The target is the flagellar protein FlgN from Thermotogota: MVQEVRELIEVFSEFENTVRENIELLKEQQQTMIDGEYDLFEELTFKQEEFDRKLRIIEQRRMTLSDSLCEALSLPEGSSILQIVERLGDEGRDLMISVTQMVEAIQELTFSRANLERMVQFQLSYIDFLQAGMSGTRKMQTYTPAGKSSNLRKTERFQGDG

The starting design is an 85-residue minibinder: DEDEEEEEEEEEEMLAELEEELESALRNNPNLDPSQKEKLNKFLEQLKEIRKKLKEEEEDEDEEEEIEEAMFFMRLLKMFLFRPR

Here is the predicted structure of the unmutated complex.
């Protein structure tokens, strides 16, 4: 039990480190847009699949340790990490610290993703503004909702007559 | 569209469950220090905001990006706090 708790803390630390690497990758992508190095931007986007694979491996380890802890603590199969921490009492203190740190890292990752998205949208709008000023009527390209097939749209109609 | 509504219901149910567990942990865990409590309260507030966004189902393009960001956040939380299905 103590060994499994320590291993689980290590899993959350590994997850946090992986998230931090992804945050640094996003910062690097932002810089490549500033520098106009769009080939490198694409290369960094490809690297993000590598971090997805790392997260899946870490998730499998987490599930194995969680299952062992649930069994040892007489918790129902599939209990959450928060339920495990609650059952551990004082012995779950360090694990709860690790969970809290991981949640902060996820929040930081979400913030970094939003910043990159805003930067991409700003640069696309500026390019469209320059092209409209030079050519006249090119509409600004909007982010198209995935999975919506309801049509639309002002954008689609605008495109139809070229 | 039936698939998208079914996914949203599952996500909302998991968020509600996570909110309940966090509130229980904040009430019942005597070993949380003030710094941890503050971090978990911020997290709880974020979860409540995500639930509101999922329930509103606004169709504006700007809101779709916020919903996609919320779903990404929730996917990571499910991966590491909950048992996947």
């Amino acid at each position: 039990m103590v060994q499994e708790v320590r291993e689980l803390i290590e899993v959350f630390s590994e997850f946090e480190n992986t998230v931090r690497e992804n945050i640094e990758l996003l910062k690097e992508q932002q810089q490549t847009m500033i520098d106009g190095e769009y080939d490198l931007f694409e290369e960094l986007t490809f690297k993000q699949e590598e971090f997805d694979r790392k997260l899946r491996i870490i998730e499998q380890r987490r599930m194995t340790l969680s299952d062992s802890l649930c069994e040892a603590l007489s918790l129902p199969e599939g209990s959450s990490i928060l339920q495990i921490v609650e059952r551990l009492g004082d012995e779950g203190r360090d694990l709860m610290i690790s969970v809290t740190q991981m949640v902060e890292a996820i929040q930081e990752l979400t913030f970094s993703r939003a910043n990159l998205e805003r930067m991409v949208q700003f640069q696309l709008s500026y390019i469209d503004f320059l092209q409209a000023g030079m050519s006249g009527t090119r509409k600004m390209q909007t982010y198209t909702p995935a999975g919506k097939s309801s049509n639309l749209r002002k954008t689609e109609r605008f495109q139809g007559d070229g | 569209d039936e698939d998208e509504e079914e996914e949203e219901e599952e996500e909302e149910e998991m968020l509600a469950e996570l909110e309940e567990e966090l509130e229980s942990a904040l009430r019942n865990n005597p070993n949380l220090d003030p710094s941890q409590k503050e971090k978990l309260n911020k997290f709880l507030e974020q979860l409540k905001e995500i639930r509101k966004k999922l329930k509103e189902e606004e169709e504006d393009e700007d809101e779709e990006e916020e919903i996609e960001e919320a779903m990404f956040f929730m996917r990571l939380l499910k991966m590491f706090l909950f048992r996947p299905r």

The site is mostly helical. The target offers hydrophobic side chains such as Phe15, Leu82, Met96, Met102 and Ile106, alongside charged ones such as Glu59, Arg62 and Glu104. The binder meets them with three helices and adjoining loops. All structures and outcomes here are computed rather than measured, so real binding may differ. Each candidate is compared with the running best, initially the starting design.

Is binding increased, decreased or unchanged by Leu22Ser?

Prediction: Decreased. Leu22, in the binder's first helix, rests against target Leu82, and with serine the binder has no reliable placement. A small polar side chain probably covers that leucine poorly.

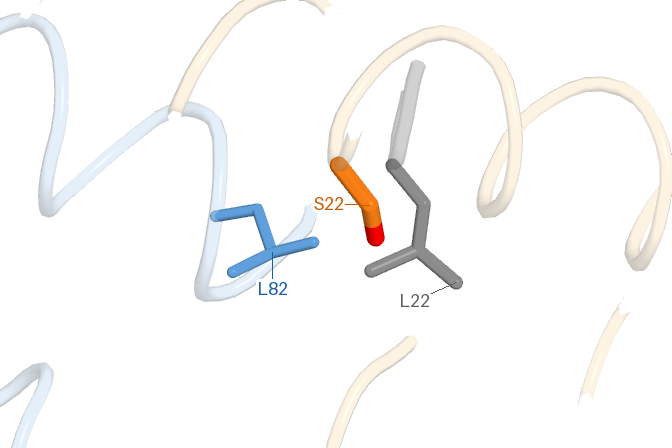
Leu22Ser beside target Leu82, with the old side chain gray, the new one orange and the target residue blue. Here and below, any dashes link polar atoms that lie close in one sampled model; the text counts only contacts that most of the models share.

If Gln46Asp is made, does binding suffer?

Prediction: No, it holds steady. Both side chains hydrogen-bond from the second helix to target Gln107, whose amide can partner either. The starting design stays.

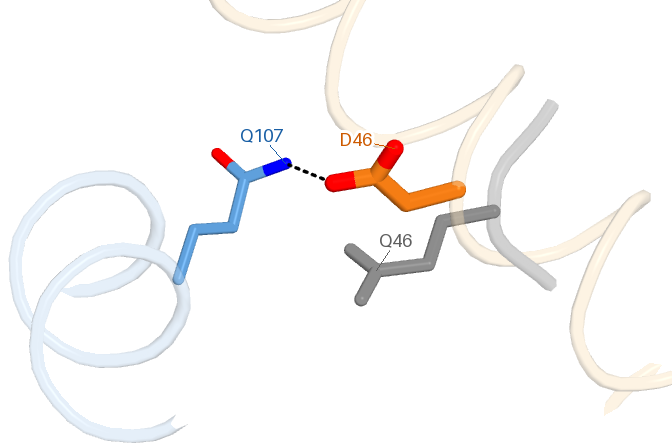
Gln46Asp beside target Gln107.

Is Phe73Gln a gain or a loss for binding?

Prediction: A gain. In the third helix, phenylalanine lies against target Ile106 and Gln107, while glutamine meets Ile106 and Thr110. This partly polar patch may suit an amide better than a ring. Elsewhere, some hydrophobic contacts go, but binder Arg83 gains a salt bridge to target Glu77, and the backbone of binder Phe80 bonds to target Arg62. The swap is carried forward.

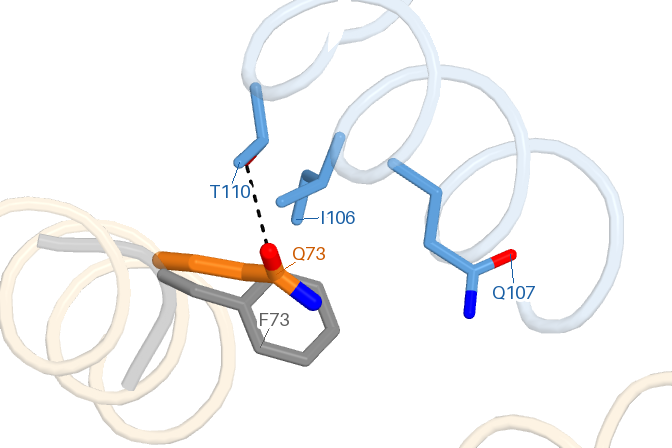
Phe73Gln with target Ile106, Gln107 and Thr110.

Does Gln46Glu/Glu69Ala leave binding increased, decreased or unchanged?

Prediction: Essentially unchanged. Binder Glu46 keeps the hydrogen bond to target Gln107. In the third helix, alanine gives up a salt bridge to target Arg113 and only grazes Thr110. Added packing by binder Leu22, Leu40 and Leu77 may compensate. Neither swap is kept.

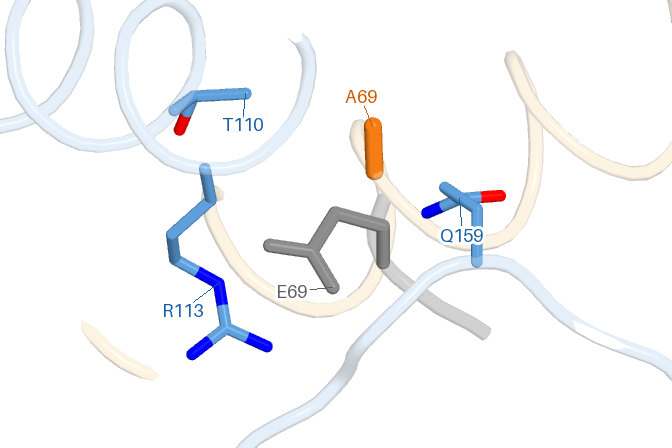
Glu69Ala with target Thr110, Arg113 and Gln159.

If Glu69Thr/Phe80Tyr/Pro84Phe is made, does binding suffer?

Prediction: Yes, it suffers. No dependable complex emerges. In the running best, Glu69 pairs with target Arg113, Pro84 in the tail touches target Met63, and Phe80 in the third helix nestles among target Phe15, Ile58 and Met102. Burying a tyrosine hydroxyl there could be costly, but any of the swaps may be responsible.

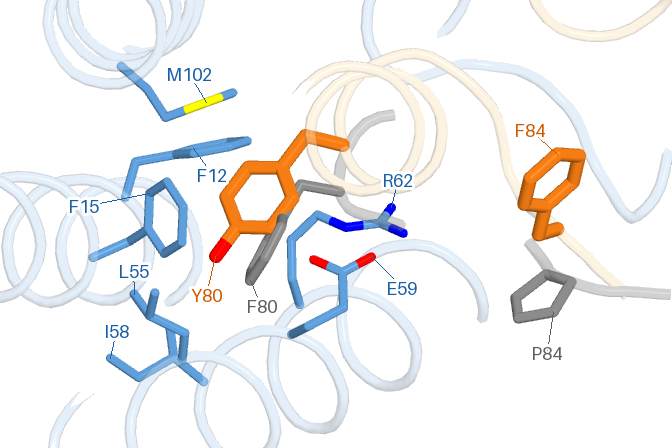
Phe80Tyr and Pro84Phe, with target residues including Phe15, Ile58 and Met102.

Would Ala25Val/Asn29Met/Met79Arg be a gain or a loss?

Prediction: A large gain. Valine in the first helix keeps alanine's contact with target Leu82 and also reaches Met96. In the following loop, methionine settles against target Val85, which asparagine hardly reaches. In the third helix, arginine turns simple packing on target Glu59 into a salt bridge, although it sits near the like-charged target Arg56. Fuller hydrophobic cover and the charge pair plausibly both help, and all three swaps enter the running best.

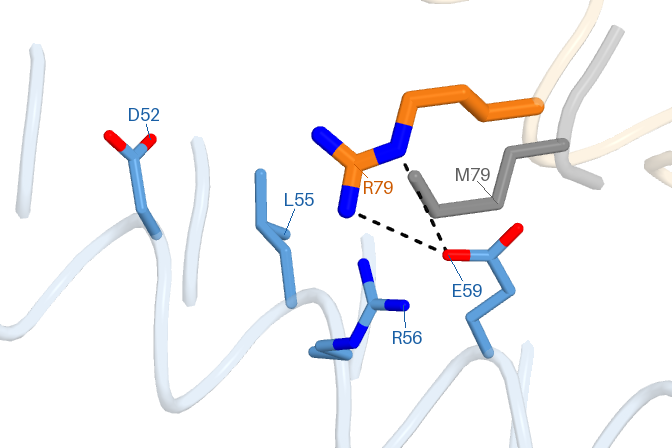
Met79Arg with target Asp52, Leu55, Arg56 and Glu59.

With Glu58Met/Phe80Gln, is binding increased, decreased or unchanged?

Prediction: Greatly decreased. The binder cannot be placed with confidence. Its loop residue Glu58 has no stable target contact to lose, whereas its Phe80 sits against target Phe15, Leu55, Met102 and Ile106. A polar amide in that oily pocket is the likelier cause, though it is not tested alone.

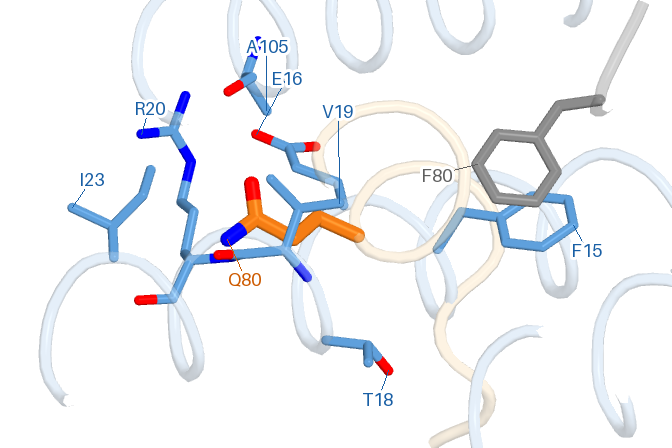
Phe80Gln overlaid on the earlier design's pose, with target residues including Phe15, Val19 and Ala105.

If Glu64Gln/Glu68Arg/Phe82Gln is made, does binding suffer?

Prediction: No, it stays about level. Binder positions 64 and 68, in the third helix, make no lasting target contact before or after. In the tail, Gln82 loses the ring's packing on target Ser80 but keeps the backbone hydrogen bond to target Arg62, suggesting the ring is dispensable. The swaps are set aside.

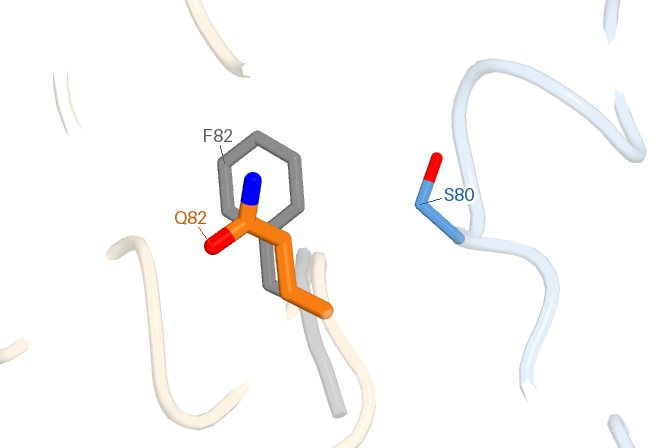
Phe82Gln beside target Ser80.

Is Glu21Asp/Gln36Thr/Leu76Met a gain or a loss?

Prediction: Neither one. Asp21 in the first helix keeps a hydrogen bond to target Ser80 and adds one to Gln83. The shorter Thr36, in the second helix, loses hydrogen bonds to target Thr100 and the Met96 backbone. Met76, in the third, holds on to target Ile106 and adds Phe51. These changes may cancel, and the running best stands.

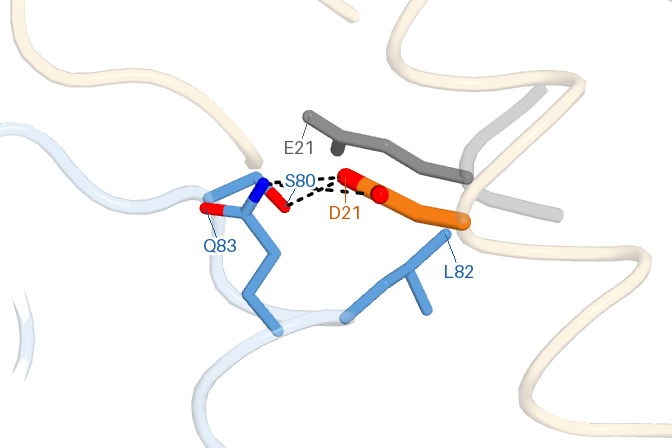
Glu21Asp with target Ser80, Leu82 and Gln83.

Is binding increased, decreased or unchanged by Leu22Ile/Lys39His/Arg79His?

Prediction: Sharply decreased. Binder position 22 only brushes target Leu82 either way. In the second helix, His39 replaces a salt bridge to target Glu104 with a hydrogen bond. Binder His79 touches target Glu59 but loses both that salt bridge and the backbone bond to target Arg62. Histidine, shorter and mostly uncharged, is probably a poor partner for these glutamates.

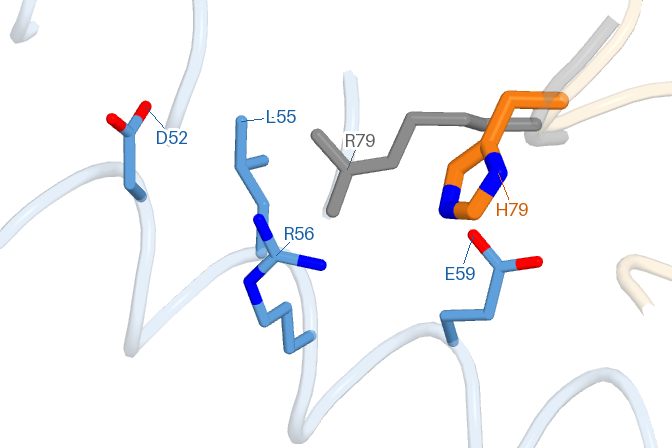
Arg79His with target Asp52, Leu55, Arg56 and Glu59.

If Asn28Phe/Met29Leu/Leu76His is made, does binding suffer?

Prediction: Yes, severely. Phe28, at the end of the first helix, forfeits asparagine's hydrogen bond to target Glu86, and binder residue 29 moves from target Val85 to Glu86. Binder His76 leaves target Ile106 for Leu55 and a hydrogen bond to Glu59. The whole binder shifts and its Glu21 loses its contacts, so the harm is hard to assign to one swap.

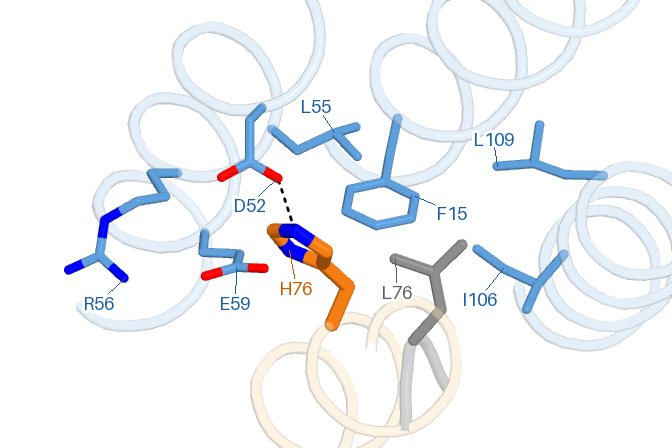
Leu76His with target residues including Leu55, Glu59 and Ile106.

Would Phe43Asp/Glu64Asp/Phe72His be a gain or a loss?

Prediction: A heavy loss. No trustworthy pose remains. Beforehand, Phe43 in the second helix covers target Val103, and Phe72 in the third lies across target Leu109, Thr110 and Arg113, while binder Glu64 has no steady partner. Making both aromatic positions polar probably strips away useful hydrophobic packing.

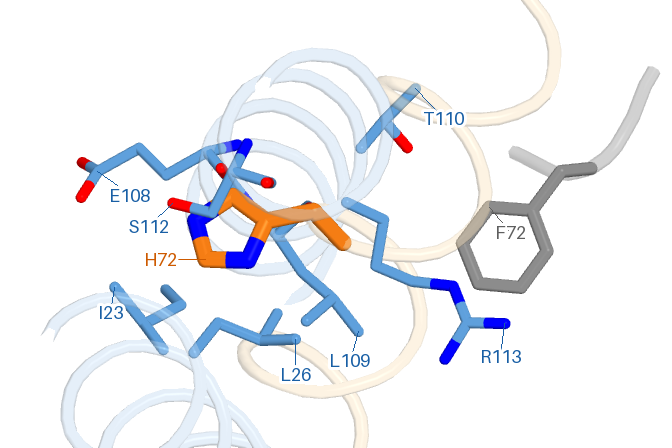
Phe72His overlaid on the earlier design's pose, with target residues including Leu109, Thr110 and Arg113.

Does Arg27Lys/Glu63Pro leave binding increased, decreased or unchanged?

Prediction: About unchanged. Neither binder position, in the first and third helices respectively, engages the target before or after. Proline often disrupts helices but may be tolerated this near the start of one. Neither swap is retained.

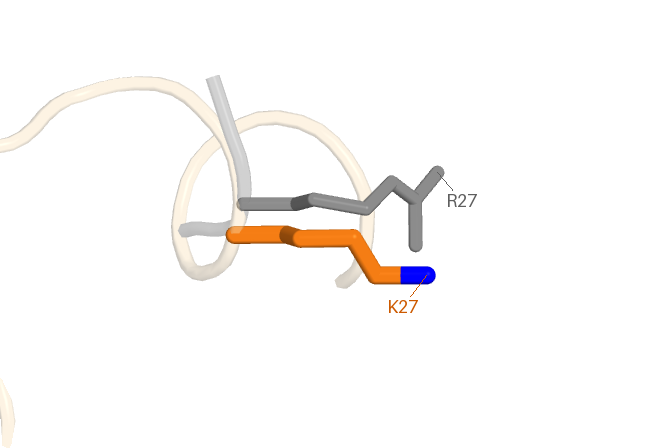
Arg27Lys, with no target residue near enough to draw.

If Glu68Arg/Phe80Met is made, does binding suffer?

Prediction: No, it improves. Binder Arg68 just skims target Glu117, where glutamate makes no steady contact. Binder Met80 keeps target Phe15, Met102 and the backbone bond to Arg62, while exchanging Leu55 and Ile106 for packing on Phe12, Ile58 and Arg62. A flexible hydrophobic chain may fit this pocket better than a rigid ring. Glu68Arg also appears in an earlier neutral candidate, which points toward methionine without isolating it. Both swaps are carried forward.

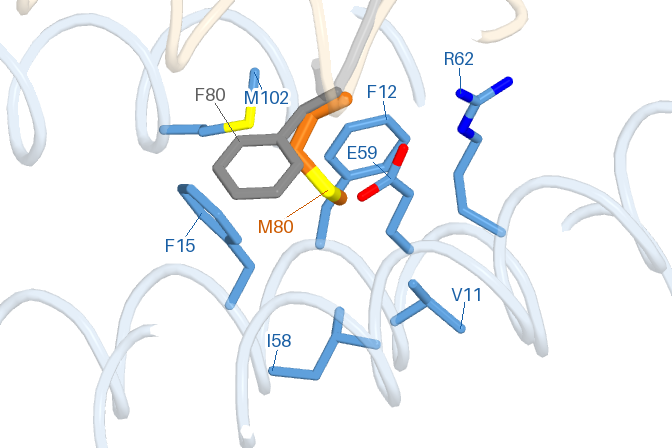
Phe80Met with target residues including Phe12, Phe15, Ile58 and Met102.

Is Leu76Glu/Leu81Ile a gain or a loss?

Prediction: A large loss. The binder's placement becomes uncertain. Its Leu76 normally rests on target Phe15 and Ile106, where a carboxylate would likely be unwelcome. Its Leu81, ending the third helix, touches target Met102 and Ile81 and bonds backbone to backbone with the latter. Isoleucine branches closer to the backbone and could disturb that fit too.

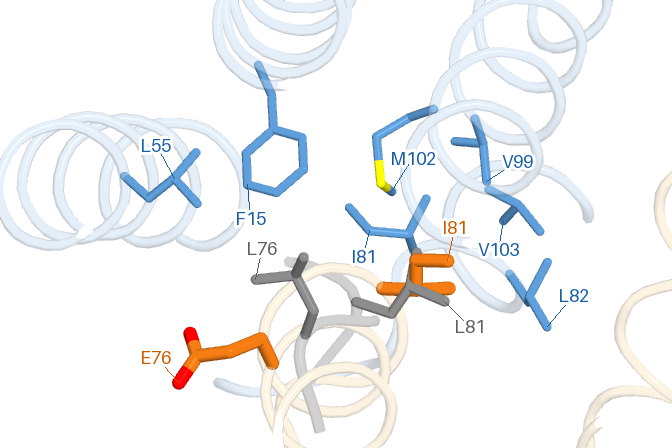
Leu76Glu/Leu81Ile with target residues including Phe15, Ile81 and Met102.

The best design overall, predicted to bind far better than the start, carries Ala25Val/Asn29Met/Glu68Arg/Phe73Gln/Met79Arg/Phe80Met: DEDEEEEEEEEEEMLAELEEELESVLRNMPNLDPSQKEKLNKFLEQLKEIRKKLKEEEEDEDEEEEIREAMFQMRLLKRMLFRPR

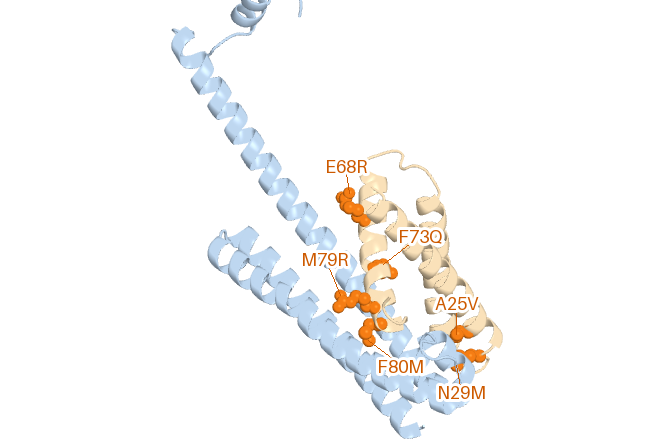
The final complex, with the target pale blue, the binder pale orange and side chains that differ from the start as orange spheres.

So what does this target want from a binder? The predictions favor a hydrophobic face on the third helix, with Phe72, Leu76, Met80 and Leu81 covering the surface around target Phe15, Met102, Ile106 and Leu109, but prefer glutamine to phenylalanine at binder position 73. Binder Leu22, Val25 and Met29 cover a second patch at target Leu82, Val85 and Met96, while binder Phe43 covers target Val103. Long, positive side chains at binder positions 39 and 79 pair with target Glu104 and Glu59, and backbone hydrogen bonds tie the end of the third helix to target Arg62 and Ile81.

Binder positions 27, 46, 63 and 82 appear tolerant of the swaps tried. The predictions disfavor serine at 22 and, with the caution owed to swaps made together, polar side chains at 43, 72, 76 or 80 and histidine at 39 or 79.